Client: An isoleucine on one of the target's strands, right beside a cysteine, offers an antibody a hydrophobic foothold. The target is a translation elongation factor IF5A C-terminal domain-containing protein from Amniota.

Its sequence is: LGRKSTGRNEFTLICIQDGYLSLLTETGEVREDLKLPEGELGKEIEGKYNAGEDVQVSVMCAMSEEYAVAIKPCK

The starting antibody Fv is: VH: EVKLVESGEGLVKPGGSLKLSCAASGFTFSTYHMSWVRQTPEKRLDWVAYIHRTGSLIYYADTVKGRFTISRDNARNTLYLQMSSLKSEDTAMYYCTRMDPKERSFYAGVWGTGTTVTVSS VL: DIVMTQSQKFMSTSVGDRVSVTCKASQNIGSQLAWYQQKSGQSPKVVIYSASNRASGVPDRFTGSGSGTDFTLTISNVQSEDLAEYFCHQSRKFPFTFGGGTKLEIK

In silico complex, binder last:
Amino acid sequence: LGRKSTGRNEFTLICIQDGYLSLLTETGEVREDLKLPEGELGKEIEGKYNAGEDVQVSVMCAMSEEYAVAIKPCK
Amino acid sequence: EVKLVESGEGLVKPGGSLKLSCAASGFTFSTYHMSWVRQTPEKRLDWVAYIHRTGSLIYYADTVKGRFTISRDNARNTLYLQMSSLKSEDTAMYYCTRMDPKERSFYAGVWGTGTTVTVSS
Amino acid sequence: DIVMTQSQKFMSTSVGDRVSVTCKASQNIGSQLAWYQQKSGQSPKVVIYSASNRASGVPDRFTGSGSGTDFTLTISNVQSEDLAEYFCHQSRKFPFTFGGGTKLEIK
Repeated sequence: LGRKSTGRNEFTLICIQDGYLSLLTETGEVREDLKLPEGELGKEIEGKYNAGEDVQVSVMCAMSEEYAVAIKPCK
Repeated sequence: EVKLVESGEGLVKPGGSLKLSCAASGFTFSTYHMSWVRQTPEKRLDWVAYIHRTGSLIYYADTVKGRFTISRDNARNTLYLQMSSLKSEDTAMYYCTRMDPKERSFYAGVWGTGTTVTVSS
Repeated sequence: DIVMTQSQKFMSTSVGDRVSVTCKASQNIGSQLAWYQQKSGQSPKVVIYSASNRASGVPDRFTGSGSGTDFTLTISNVQSEDLAEYFCHQSRKFPFTFGGGTKLEIK
């Protein structure tokens, strides 16, 4: 099968706890293993979440590692 | 202090409709995701529906999809469950639940008192 | 759907005993499991979250263990007020399914 080893997936941020993101996937899975990114992106994610905004987080999967790379508005 | 109180109990015939409400108090309702969970007469717990804190994202159990609608009114601190095309297997005590994150967990941390729905010919 | 199995529907014990309630998930859920206690005529109440953490106000005699697919709620020094039904609940994937329950009877 020609499945990608890299790519972006978008998830809905449902909470931030102890420096970790709880993310809801398209398939209904709740992930709790991804760290809030350091730096300005992490500050932006946390700020928008705490302000009550709907936040989608883009997660890059590269070389068996995953990390948040962007914020997108929820539809 | 933190409370969830359901209402709207009823006895309905198959094919009927009923709307449940859940009044929330003692916490900032708009910051929490919410769910409905039901308990059958056999005491089995079934998750029914989930709604994001803003209402923008909703999930249903397959057994109720297309028949039930979860909604919320954050200005009134109220969660709703509109039920239609009711079946005998929908007979249960319906609980409103607040979904709590803690220690990288996500669970039903606050449960309401429950309201009974009976579907019988 | 992730099926949560509690193989013991009923368990009988005496005050002061140690009892273990088990729960098996049909697939790996990490530690995304909670235990709920339901006393007769009451709503369920969470006692353990994240597989092993006690909820606020829950006595030390309640402990949770396990990860992956096999989970245990242990009640040591059982007290009469522990008479209840105990349910496990996974929060790994919608629908967030429950175990069938284990009713603990105190003699």

How do they meet?

Consultant: All structures and binding effects here are computed predictions, with no experiment behind them. Numbering is sequential along each chain. That isoleucine, Ile14, lies against VH CDR-H1 and CDR-H3. CDR-H2 reaches the target's Tyr49 and Asp54, while VL CDR-L3 runs along Gly28, Glu29 and Val30. Each candidate is compared with the baseline, the best design so far.

Client: Take VL arginine 92 to lysine. The arginine forms a salt bridge with the target's Glu29 and a backbone hydrogen bond with Val30.

Consultant: Predicted binding is unchanged. Lysine keeps both interactions, so the two cations appear interchangeable, and the baseline stays.

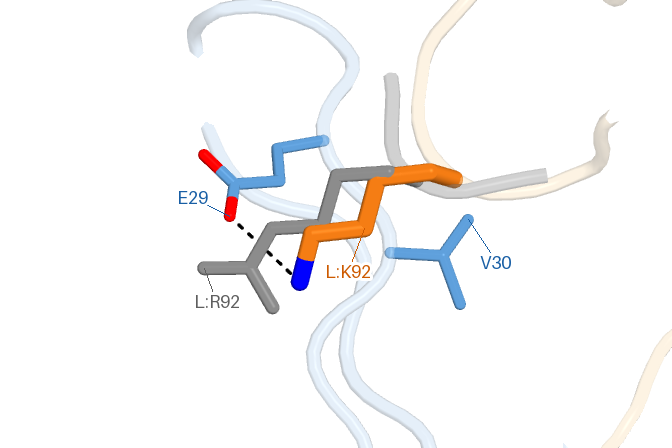
VL arginine 92 to lysine near Glu29 and Val30, with the old side chain gray, the new one orange and target residues blue. These views use one predicted model apiece and draw its polar contacts as dashes; the text follows the consensus of the predictions, so the two can differ.

Client: What about VH phenylalanine 106 to arginine? That CDR-H3 ring rests on the target's Ile14.

Consultant: It is predicted to impair binding and is dropped. The pose is uncertain, but a charged group plausibly makes a poor partner for isoleucine.

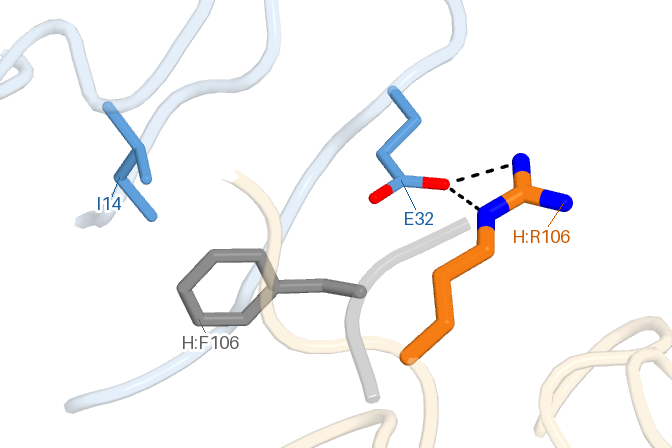
VH phenylalanine 106 to arginine, with the target's Ile14 and Glu32.

Client: And VH serine 56 to asparagine? The serine hydrogen-bonds to the target's Asp54.

Consultant: The candidate ranks about level, so serine stays. No reliable pose emerges, leaving it unclear whether asparagine preserves the bond.

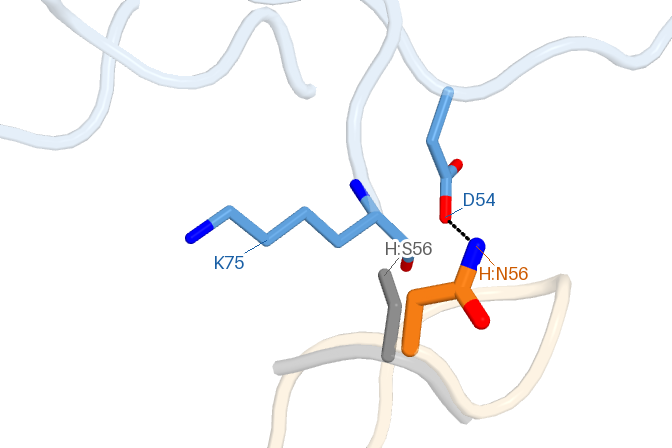
VH serine 56 to asparagine, with the target's Asp54 and Lys75.

Client: VH Ser105 only grazes the target's Glu32. What does serine 105 to arginine do?

Consultant: The predicted effect is neutral, and the edit is set aside. Arginine packs against Glu32 and forms a salt bridge, but the cost of stripping water from both charges may cancel the gain.

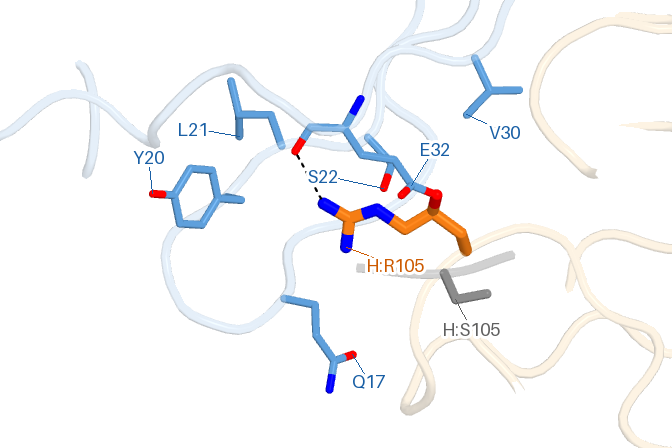
VH serine 105 to arginine, with the target's Gln17, Tyr20, Leu21, Ser22, Val30 and Glu32.

Client: Consider VL serine 91 to tyrosine, where the serine just brushes the target's Val30.

Consultant: Predicted affinity holds steady, and serine stays. Tyrosine is equally marginal against Val30, so its bulk seems to find nothing more to cover.

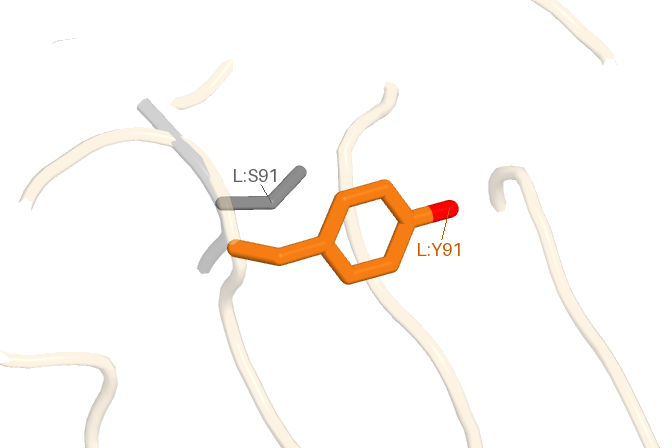
Close-up of VL serine 91 to tyrosine, with no target residue near enough to draw.

Client: VL Phe96 does pack against Val30. How does phenylalanine 96 to isoleucine fare?

Consultant: It ranks about the same and is not adopted. Isoleucine makes no consistent target contact, suggesting that the ring's contact contributes little.

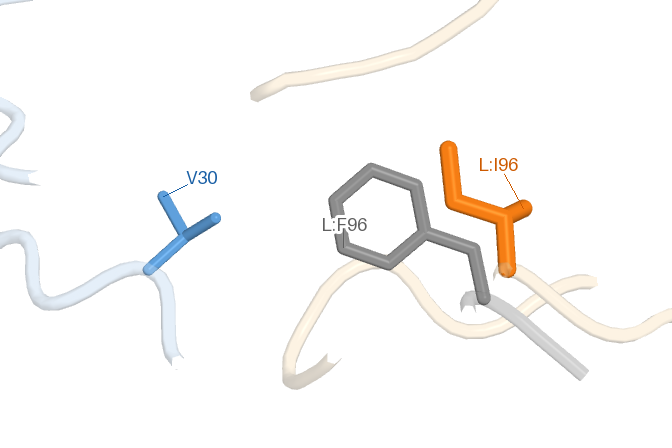
VL phenylalanine 96 to isoleucine, with the target's Val30.

Client: What of VL lysine 93 to valine? The lysine lies against the target's Glu29.

Consultant: Predicted binding is unchanged, so lysine remains. Valine also packs against Glu29, and the positive charge appears dispensable.

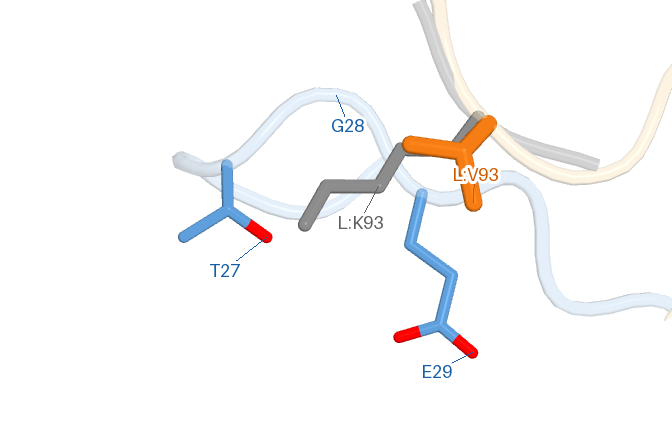
VL lysine 93 to valine, with the target's Thr27, Gly28 and Glu29.

Client: Suppose VH phenylalanine 106 to leucine comes with VL lysine 93 to serine. The old residues touch Ile14 and Glu29, respectively.

Consultant: The pair makes no predicted difference and is left behind. Leucine still covers Ile14, while serine only skims Gly28 and Glu29. Keeping hydrophobic contact with Ile14 may be enough to hold level, though the edits could offset each other.

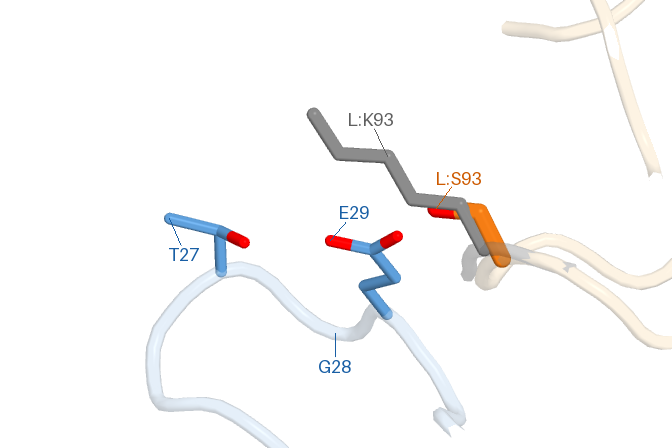
VL lysine 93 to serine, with the target's Thr27, Gly28 and Glu29.

Client: And VH phenylalanine 106 to tryptophan, again replacing the ring on Ile14?

Consultant: Predicted binding is improved, making this the baseline. Tryptophan covers both Ile14 and Cys15 and hydrogen-bonds to Glu32. Elsewhere, VH His52 now packs against Ile14, and VH Lys102 gains a backbone hydrogen bond to the target's Gln17. The indole probably suits this spot because it combines a broad hydrophobic face with an NH donor, which phenylalanine and leucine lack.

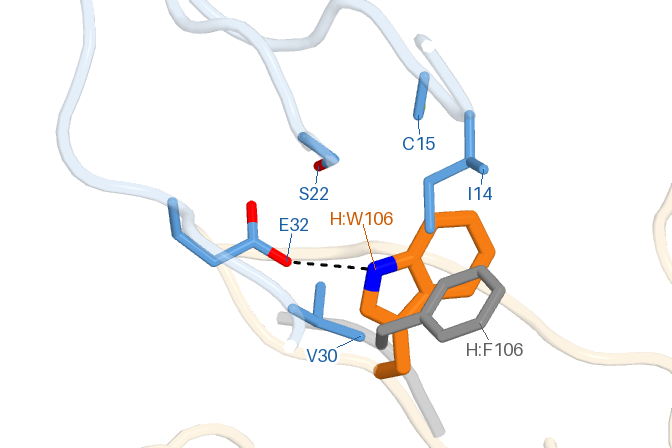
VH phenylalanine 106 to tryptophan, with the target's Ile14, Cys15, Ser22, Val30 and Glu32.

Client: VL Phe94 sits on the target's Leu24 and Gly28, bonding backbone to backbone with the glycine. What about phenylalanine 94 to leucine?

Consultant: The predicted effect is neutral, and phenylalanine stays. Leucine preserves those contacts, so aromaticity seems unnecessary. VL Gln32 loses its hydrogen bond to the backbone of Val30 at no evident cost.

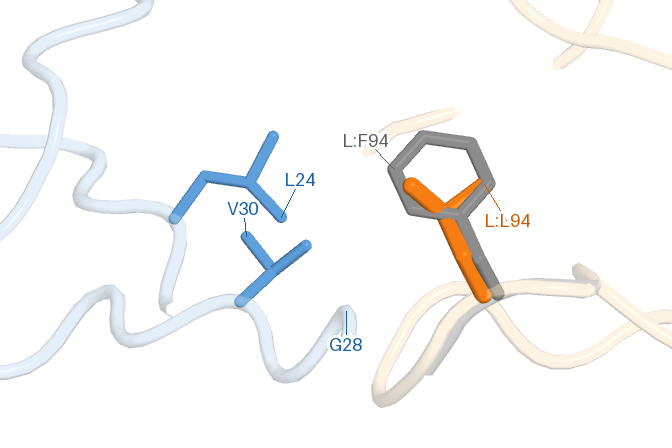
VL phenylalanine 94 to leucine, with the target's Leu24, Gly28 and Val30.

Client: Take VH proline 101 to glycine with VL phenylalanine 96 to arginine. The proline contacts the target's Cys15, and the phenylalanine Val30.

Consultant: Predicted affinity is far lower, and both are discarded. The pose is too uncertain to read. Glycine may loosen CDR-H3 and give up the Cys15 contact, while arginine may force a charge against hydrophobic Val30. Neither edit can be singled out.

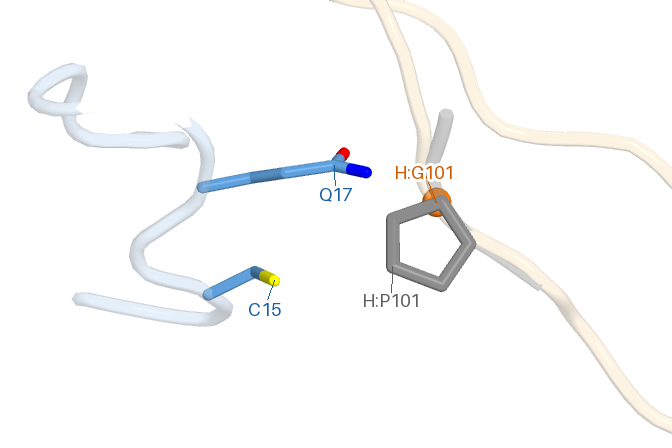
VH proline 101 to glycine, laid onto the earlier design's pose, with the target's Cys15 and Gln17.

Client: What happens with VH proline 101 to histidine, alone at that Cys15 contact?

Consultant: This candidate ranks far higher and becomes the baseline. Histidine packs against Cys15, Gln17, Ser22 and Glu32, hydrogen-bonds to Gln17 and Glu32, and adds a backbone bond to Gln17. Its ring can donate and accept hydrogen bonds, which likely fits this polar patch better than proline, with no donor at all.

Around it, VH Trp106 gains a hydrogen bond to Ser22, VL Gln32 packs against the target's Glu32, and VH Glu103 no longer sits close to the like-charged Asp18. The recently gained contacts of VH His52 and Lys102 disappear.

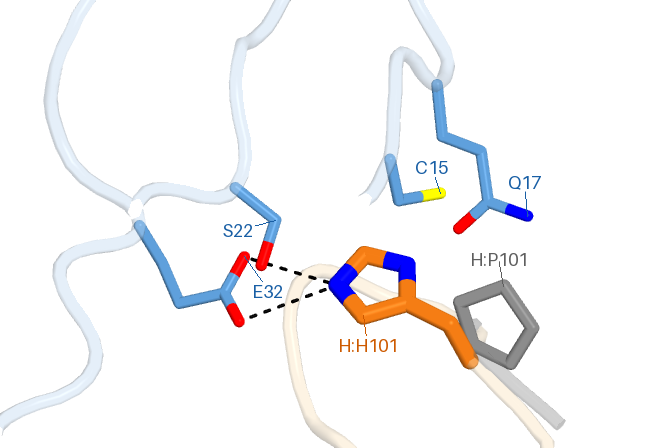
VH proline 101 to histidine, with the target's Cys15, Gln17, Ser22 and Glu32.

Client: On this baseline, what does VL phenylalanine 94 to leucine do? The ring still lies on Leu24 and Gly28.

Consultant: Predicted binding is again unchanged, and phenylalanine remains. Leucine keeps the packing and backbone bond. VL Gln32 lets go of the target's Val30 and Glu32, suggesting those contacts matter little.

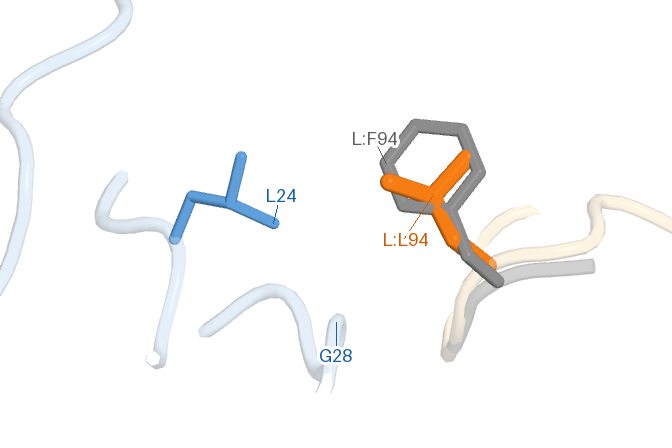
VL phenylalanine 94 to leucine, with the target's Leu24 and Gly28.

Client: How about VH serine 56 to glycine with VL arginine 92 to leucine? The serine bonds to Asp54, and the arginine pairs with Glu29 and bonds to Val30's backbone.

Consultant: Together they rank level with the baseline, which stands. Glycine hardly reaches Asp54. Leucine loses the salt bridge but keeps the Glu29 packing and backbone bond, and VL Gln32 loses the same contacts as before. Neither the serine's bond nor the salt bridge looks essential.

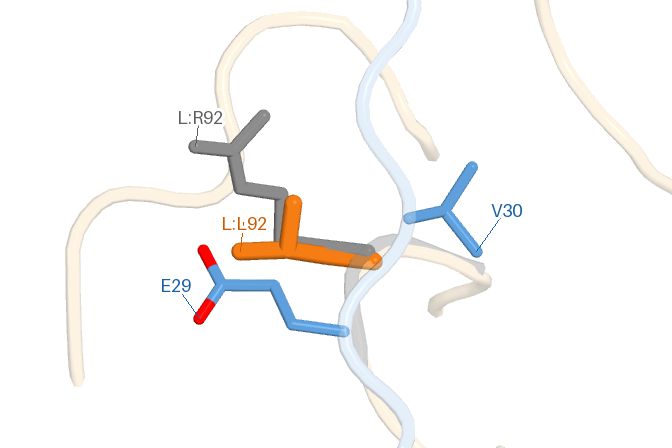
VL arginine 92 to leucine, with the target's Glu29 and Val30.

Client: And VL arginine 92 to lysine on this baseline, at the same Glu29 and Val30 contacts?

Consultant: Predicted affinity stays where it is, as does arginine. Lysine retains the salt bridge and backbone bond, while VL Gln32 loses its bond to Val30. Every residue tried here keeps the backbone pairing, which may explain the tolerance.

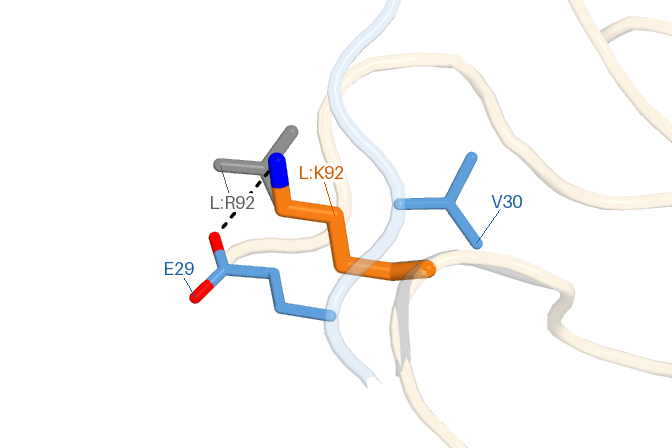
VL arginine 92 to lysine, with the target's Glu29 and Val30.

Client: In CDR-H2, consider VH histidine 52 to phenylalanine with VH threonine 54 to serine. Both old residues currently hydrogen-bond to the target's Asp54, and the threonine also packs against it.

Consultant: The predicted effect is positive, and both edits enter the baseline. Phenylalanine gives up the bond and lies on Thr12 and Ile14, while serine keeps its own bond to Asp54. VH Leu57 gains packing on Asp54, and VL Lys93 on Gly28. VH His33 loses its Ile14 packing, VH Arg53 its bond to Glu53's backbone, and VH Ser56 its bond to Asp54. Better hydrophobic cover of the strand may outweigh those losses, but the credit belongs to the pair.

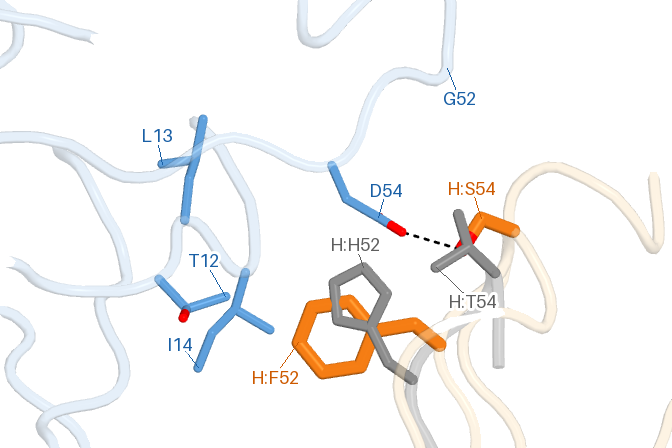
VH histidine 52 to phenylalanine and threonine 54 to serine, with the target's Thr12, Leu13, Ile14, Gly52 and Asp54.

Client: What about VH leucine 57 to phenylalanine with VH tyrosine 59 to leucine? The old residues rest on the target's Asp54 and Leu24, respectively.

Consultant: Predicted binding is unchanged, so neither is kept. Phenylalanine packs against Thr12 and Leu24, the new leucine scarcely reaches Leu24, and VL Phe94 gains contact with Val30. One aromatic ring may simply take over from another on Leu24.

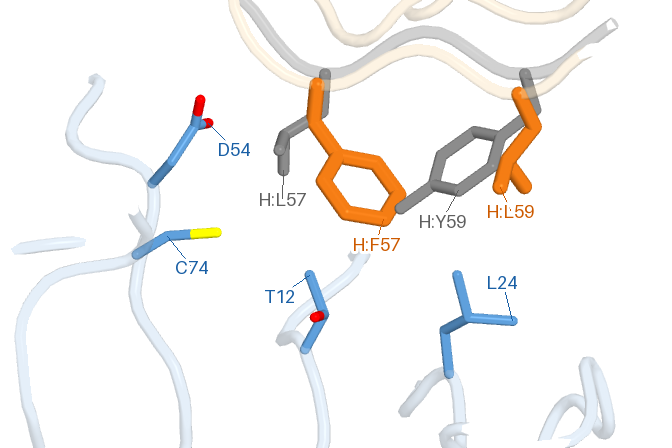
VH leucine 57 to phenylalanine and tyrosine 59 to leucine, with the target's Thr12, Leu24, Asp54 and Cys74.

Client: Which design comes out best overall?

Consultant: The one carrying VH Phe52, Ser54, His101 and Trp106, with VL unchanged. It ranks far higher than the start, and its modelled interface is confident.

Its sequence is: VH: EVKLVESGEGLVKPGGSLKLSCAASGFTFSTYHMSWVRQTPEKRLDWVAYIFRSGSLIYYADTVKGRFTISRDNARNTLYLQMSSLKSEDTAMYYCTRMDHKERSWYAGVWGTGTTVTVSS VL: DIVMTQSQKFMSTSVGDRVSVTCKASQNIGSQLAWYQQKSGQSPKVVIYSASNRASGVPDRFTGSGSGTDFTLTISNVQSEDLAEYFCHQSRKFPFTFGGGTKLEIK

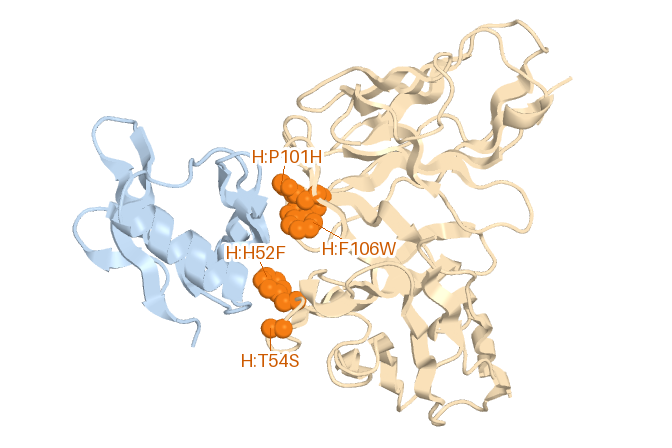
The final complex, with the target pale blue, the binder pale orange and side chains that differ from the start as orange spheres.

Client: So what does this target want from a binder?

Consultant: The predictions favor covering the strand around Ile14 and Cys15 with rings while supplying hydrogen bonds to the polar residues alongside. VH 101 does best with histidine, which reaches Gln17 and Glu32. VH 106 does best with tryptophan, which covers Ile14 and Cys15 and bonds to Ser22. In CDR-H2, they favor phenylalanine at VH 52, over Thr12 and Ile14, together with serine at VH 54, bonding to Asp54.

VH His33 and Arg53 hold the target's backbone at Ile14 and Tyr49, and VH Arg104 packs against Tyr20, though none of these is varied. VL 92 and 94 pair with the backbone of Val30 and Gly28 and tolerate the side chains tried.

The predictions argue against arginine at VH 106, and against glycine at VH 101 combined with arginine at VL 96. A new salt bridge from VH 105 or extra bulk at VL 91 brings no predicted benefit, so they favor fitting rings closely to the patch around Ile14.